Researcher: The starting design is a 63-residue minibinder: DDEDEEFSDDDRRFLDRVLLQILAGYEGRDEAVEIIREEVKKFGASESIEEFLINIYDEAFED
Its target is a bacterial PTS sugar transporter subunit IIA: MKFTDLLSDAQIVVADAPAEKTAAIRLLIETLHERGVLERPADALSMVLEREAEYPTGIGCGVAIPHGNTWPVDEPIVAIGLFRPGLDFGAPDGQAASVLVLLLTATGMTSMHLKLLARISRLAKHGLAERLESLATAEEILHAVENCEHDFLDI

Structure prediction before any mutation:
């Protein structure tokens, strides 16, 4: 399964970065709720912030993966937030994250959850943040993410 | 897929933490596997947890 199979224009948010990572995660989740992508924003926010506090999710290369478990869902909920300038997510390379990839999975989806984390990291290492740097629309961003994933899948 | 396998809360947290650690800092498969084995030993996790995590890593990088 490709990561971009889970992604649509409605799941992509572009915004000026707020003061810090908690505010960015909140903005992303609330925007997704307003768009009908996400049902329970307060529960999602609580779970993601609890996970972020345990171990920061900045993976380097300008990307962070705020994530958490949710209520029962049929498939993972994913989203991309593009925030300028980037925010501190504790990445080991010291680089601020301008690209947040939100990942919400149900408790029974452990294998899928881990596989998606690894896939998102692979996107980051293939230059995802650089590819999105100057883009402004959800359509442009979705296309760039699809091309990034296609390039390393060799399809 | 491991649809029949259940993980304790501690195992899920361990898997999540270690996977994110190797994804953020690794330079290749050999280093990732070394980190997995070291963390599994420190945590006292089973060999099945180790194999599961290695398989997840390998599947994520397969086309």
């Amino acid at each position: 399964m490709k990561f971009t199979d889970l992604l649509s224009d409605a799941q992509i948010v572009v915004a000026d970065a707020p003061a810090e990572k908690t505010a960015a995660i909140r903005l992303l989740i609330e925007t997704l709720h307003e768009r009908g992508v996400l049902e329970r924003p307060a529960d999602a926010l609580s779970m993601v912030l609890e996970r972020e506090a345990e171990y920061p999710t900045g993976i380097g290369c300008g990307v962070a993966i705020p994530h958490g478990n949710t209520w029962p869902v049929d498939e993972p909920i994913v989203a991309i937030g593009l925030f300028r300038p980037g925010l501190d997510f504790g990445a080991p390379d010291g680089q601020a994250a301008s690209v947040l990839v939100l990942l919400l999975t149900a408790t029974g989806m452990t294998s899928m959850h881990l596989k998606l984390l690894a896939r998102i990291s692979r996107l980051a290492k293939h230059g995802l943040a650089e590819r999105l740097e100057s883009l402004a629309t959800a359509e442009e961003i979705l296309h760039a993410v699809e091309n990034c994933e296609h390039d390393f899948l060799d399809i | 897929d491991d649809e029949d396998e259940e993980f304790s809360d501690d195992d899920r947290r361990f898997l999540d933490r270690v996977l994110l650690q190797i994804l953020a800092g690794y330079e290749g498969r050999d280093e990732a596997v070394e980190i997995i084995r070291e963390e599994v030993k420190k945590f006292g996790a089973s060999e099945s947890i180790e194999e599961f995590l290695i398989n997840i890593y390998d599947e994520a990088f397969e086309d």
How does it sit?

Modeller: Binder helix 1 lays L15, L19 and L23 along the target helix bearing L114 and A118, and L20 and A24 against a loop around target I59. Binder R13 and D16 form salt bridges with target E54 and R51, while helix 3 follows the target from S111 to R122. All structures and binding outcomes here are computational estimates, not measurements.

Researcher: What happens with L19F, L23F and E62K?

Modeller: Predicted binding is greatly reduced. In helix 1, F19 adds target A118, but F23 loses target L117, S121 and K125, and binder L20 leaves the target loop. K62, in the tail, makes no lasting contact. Two new rings may crowd this stretch.

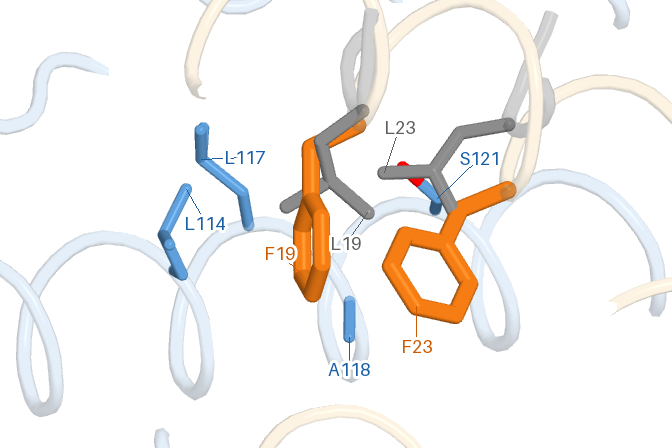
L19F and L23F near target L114, L117, A118 and S121, with old side chains gray, new ones orange and target residues blue. Dashes in these pictures mark polar contacts in a single prediction; a bond that most other predictions lack is treated as absent in the text.

Researcher: And D16Y, A24F and F61Y?

Modeller: The modelled interaction gets much weaker. Y16 gives up aspartate's salt bridge to target R51 and hydrogen bonds to H67 and H113, plausibly a costly exchange. F24 loses target P92, and Y61 in helix 3 trades target R122 for K125.

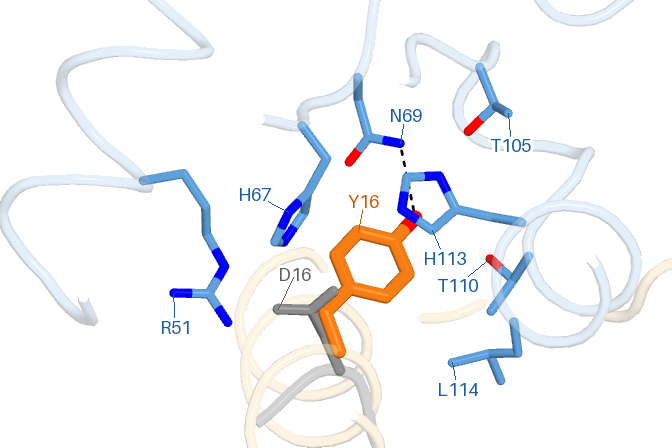
D16Y beside target R51, H67, N69 and H113.

Researcher: How about R17I, A24N and F52L?

Modeller: This trial is far inferior by the score. In helix 1, I17 adds target E54 and N24 keeps alanine's partners. In helix 3, the smaller L52 leaves target S111 and only grazes L114, though the blame cannot be assigned to one replacement.

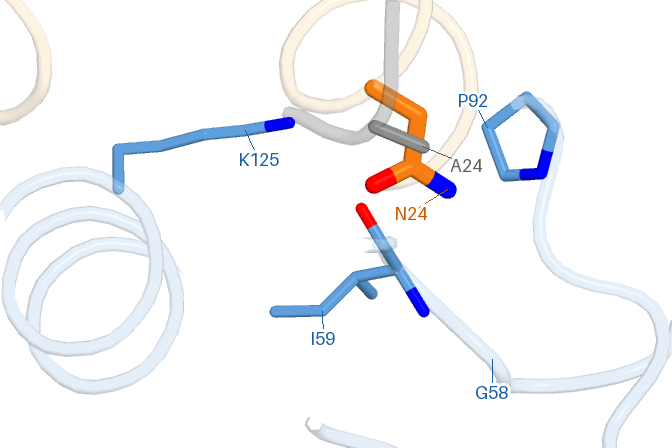
A24N near target I59 and P92.

Researcher: What do D2N, R12Y and D63P give?

Modeller: The modelled interface deteriorates sharply. N2, in the opening loop, stays peripheral. Y12 in helix 1 hydrogen-bonds to target H113 while binder D16 loses that bond, suggesting competition. Terminal P63 drops the salt bridge to target R122.

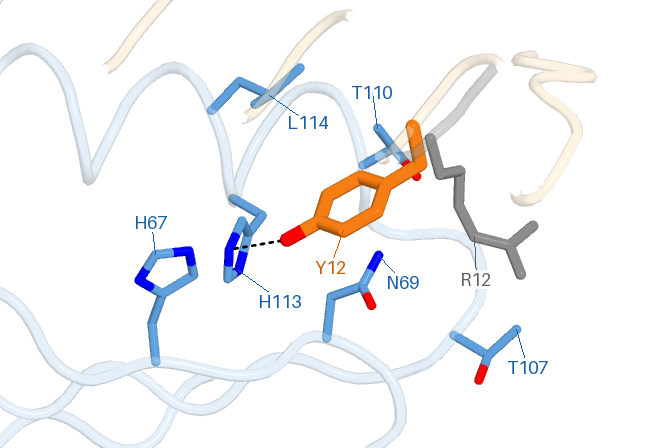
R12Y among target N69, T110 and H113.

Researcher: And Y26N, F61V and D63N?

Modeller: Predicted binding is essentially unchanged, so the start remains the parent. Loop residue 26 skims target K125 either way. V61 and N63 both release target R122, so those contacts seem dispensable here.

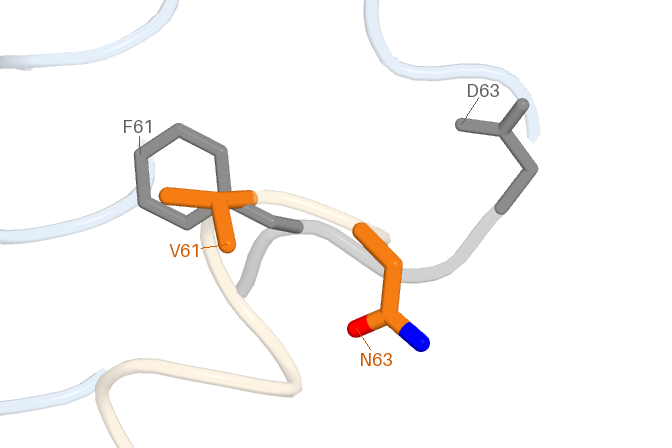
F61V and D63N, with the old binder overlaid on the new pose and no target residue near enough to draw.

Researcher: What about L20F and G25N, both in helix 1?

Modeller: The modelled interaction gets stronger, and this becomes the parent. F20 keeps leucine's contacts with target T57 and I59 and adds Y55, I65 and H67, suggesting that the ring fills a hollow more completely. N25 reaches target P92, which glycine did not, so both may contribute.

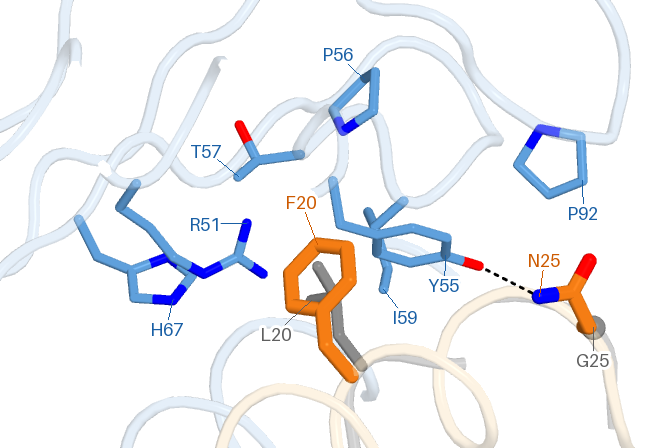
L20F and G25N with target Y55, T57, I59, H67 and P92.

Researcher: How do D2Y and I56N fare?

Modeller: They are far inferior to the new parent by the score. Y2 swaps a salt bridge with target K115 for a patch around M109 and M112. In helix 3, N56 hydrogen-bonds to target S111 but loses K115, and an amide probably covers L114 less well than isoleucine.

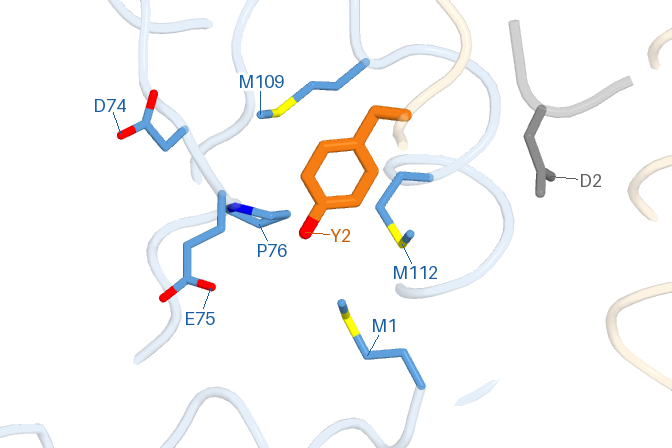
D2Y near target E75, P76, M109 and M112, with the old binder overlaid on the new pose.

Researcher: And F20Y, L23T and I56L?

Modeller: Predicted binding is heavily reduced. Y20 loses target I65 and H67, perhaps because its hydroxyl fits poorly. The shorter T23 loses target L117 and A118, and L56 loses S111. All three thin the packing.

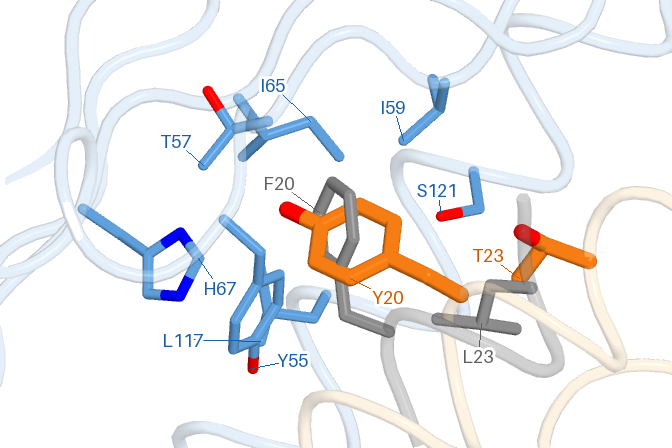
F20Y and L23T near target Y55, I65, H67, L117 and S121.

Researcher: What follows from D2P, L15I and I56K?

Modeller: A much weaker modelled interaction. P2 loses the salt bridge to target K115, and I15 leaves target L114. K56 hydrogen-bonds to target S111 but loses K115, possibly through charge repulsion. Asparagine, leucine and lysine at binder 56 each lose a contact, hinting that isoleucine's shape matters, although none comes alone.

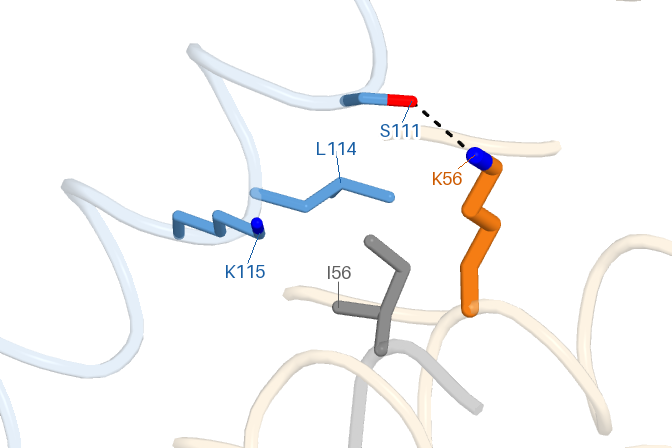
I56K beside target S111, L114 and K115.

Researcher: What of E3Y, L19F and A60M?

Modeller: Predicted binding is improved, and all three carry forward. Loop residue 3 has no stable contact before or after. F19 adds target A118 to L114, this time with binder L23 intact. In helix 3, M60 keeps alanine's backbone hydrogen bond to target R122 and reaches K115, A118 and R119. Fuller nonpolar coverage of that helix is the likely gain.

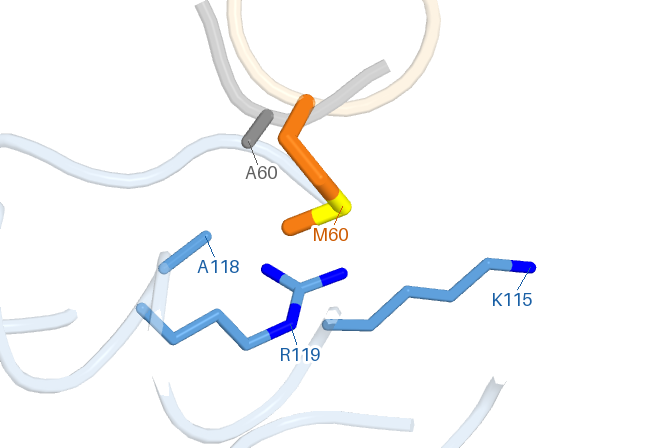
A60M against target K115, A118 and R119.

Researcher: And F7L, F19L and E27K?

Modeller: The modelled interface deteriorates greatly. Loop residue L7 still meets target T110, and residue 27 stays clear of the target. Returning to L19 loses target A118, as does binder F61. That supports phenylalanine at 19 without isolating it.

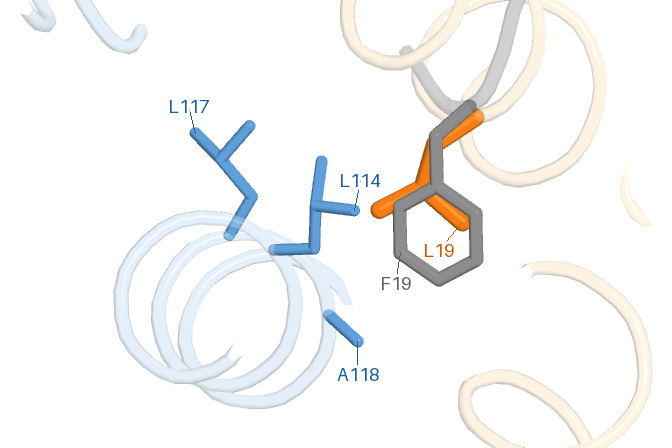
F19L near target L114, L117 and A118.

Researcher: What about just D2P and L15I?

Modeller: By the score they are about level with the parent, which stays. Binder D2 has no lasting contact to lose in this parent, and I15 settles against target L114, which leucine only brushed. Their tolerance here casts more suspicion on I56K in the earlier trio.

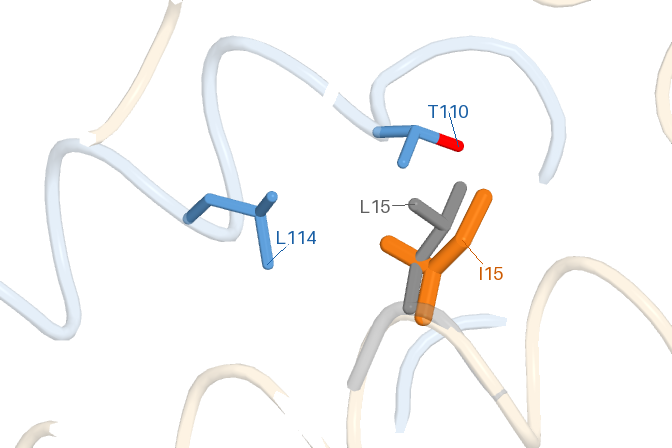
L15I beside target T110 and L114.

Researcher: And E5A with A24N?

Modeller: The modelled interaction gets weaker. Loop residue 5 loses only faint contacts with target T107 and G108. N24 keeps target P92 but loses I59. Both asparagine trials and the phenylalanine trial are inferior, so a small side chain may suit binder 24.

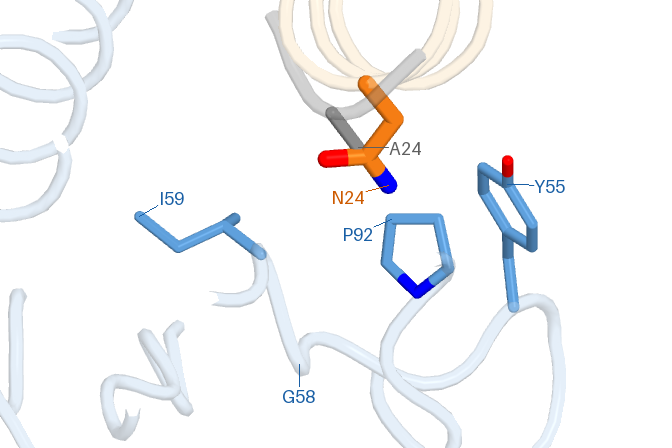
A24N facing target I59 and P92.

Researcher: How do R12E, L15I and Y26E compare?

Modeller: Predicted binding is reduced. E12 keeps target T107 and adds a hydrogen bond to the G108 backbone, I15 meets target T110 and L114, and E26 forms a salt bridge with target K125. Binder E59 loses some packing with target K115, but the contacts do not really explain the decline.

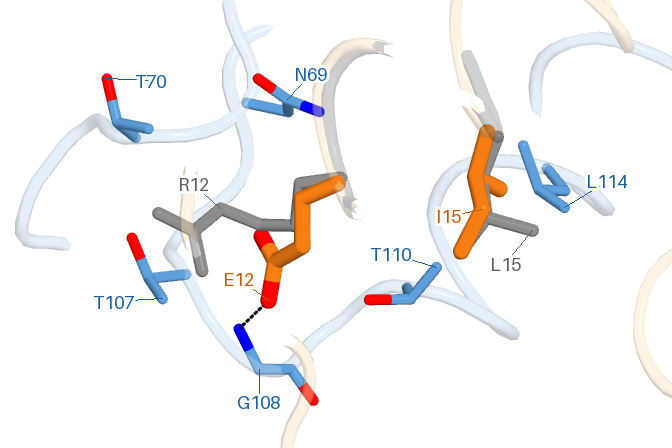
R12E and L15I near target T107, G108, T110 and L114.

Researcher: And D1S with E27D?

Modeller: The modelled interface holds about steady, and the parent is kept. Both loop positions lack persistent target contacts before and after.

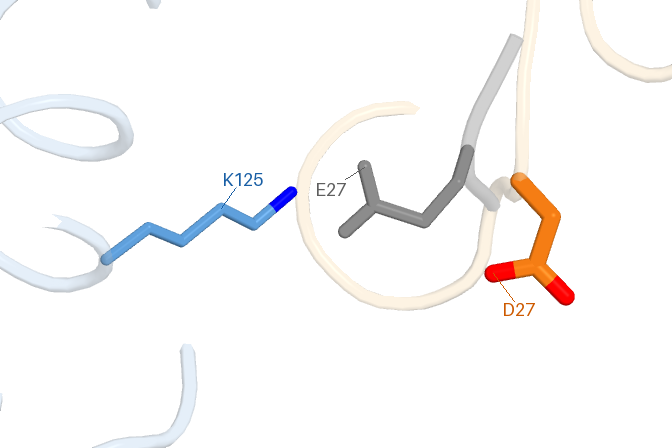
E27D with target K125.

Researcher: What do I22V, E59D and F61V do?

Modeller: This trial is inferior by the score. Residue 22 in helix 1 stays off the target. In helix 3, the shorter D59 loses the salt bridge to target K115, and V61 loses A118 and R122. F61V was tolerated in an earlier combination, so the shortened acid may matter more, or F61 may count for more in this parent.

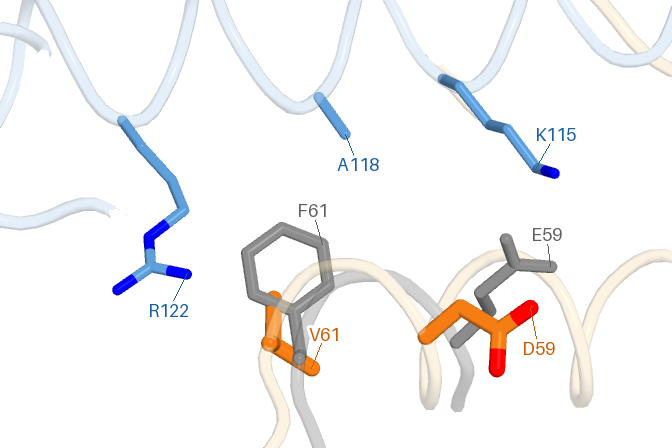
E59D and F61V near target K115, A118 and R122.

Researcher: Which design is best overall?

Modeller: The one carrying E3Y, L19F, L20F, G25N and A60M. It is far superior to the start by the score, and its interface is confidently predicted: DDYDEEFSDDDRRFLDRVFFQILANYEGRDEAVEIIREEVKKFGASESIEEFLINIYDEMFED

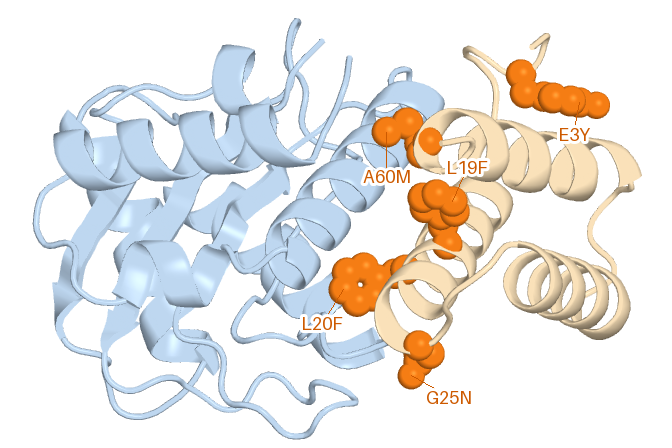
The final complex, with the target pale blue, the binder pale orange and side chains differing from the start as orange spheres.

Researcher: So what does this target want from a binder?

Modeller: The predictions favor broad nonpolar coverage of two surfaces. At the target loops, they favor phenylalanine at binder 20 among target Y55, T57, I59, I65 and H67, with small A24 and N25 beside target P92. Along the target helix from T110 to R122, they favor binder F19, L23, F52, I56 and M60, supported by F61. Polar anchors complete the interface: binder D16 with target R51, H67 and H113, binder R13 with target E54, and binder E59 with target K115.

They disfavor combinations that put tyrosine at binder 16 or 20, enlarge 24, replace L23 or I56, or shorten F52 or E59, though these replacements always come with others. The binder's chain ends look more tolerant, and extra polar contacts at the rim do not by themselves promise stronger predicted binding.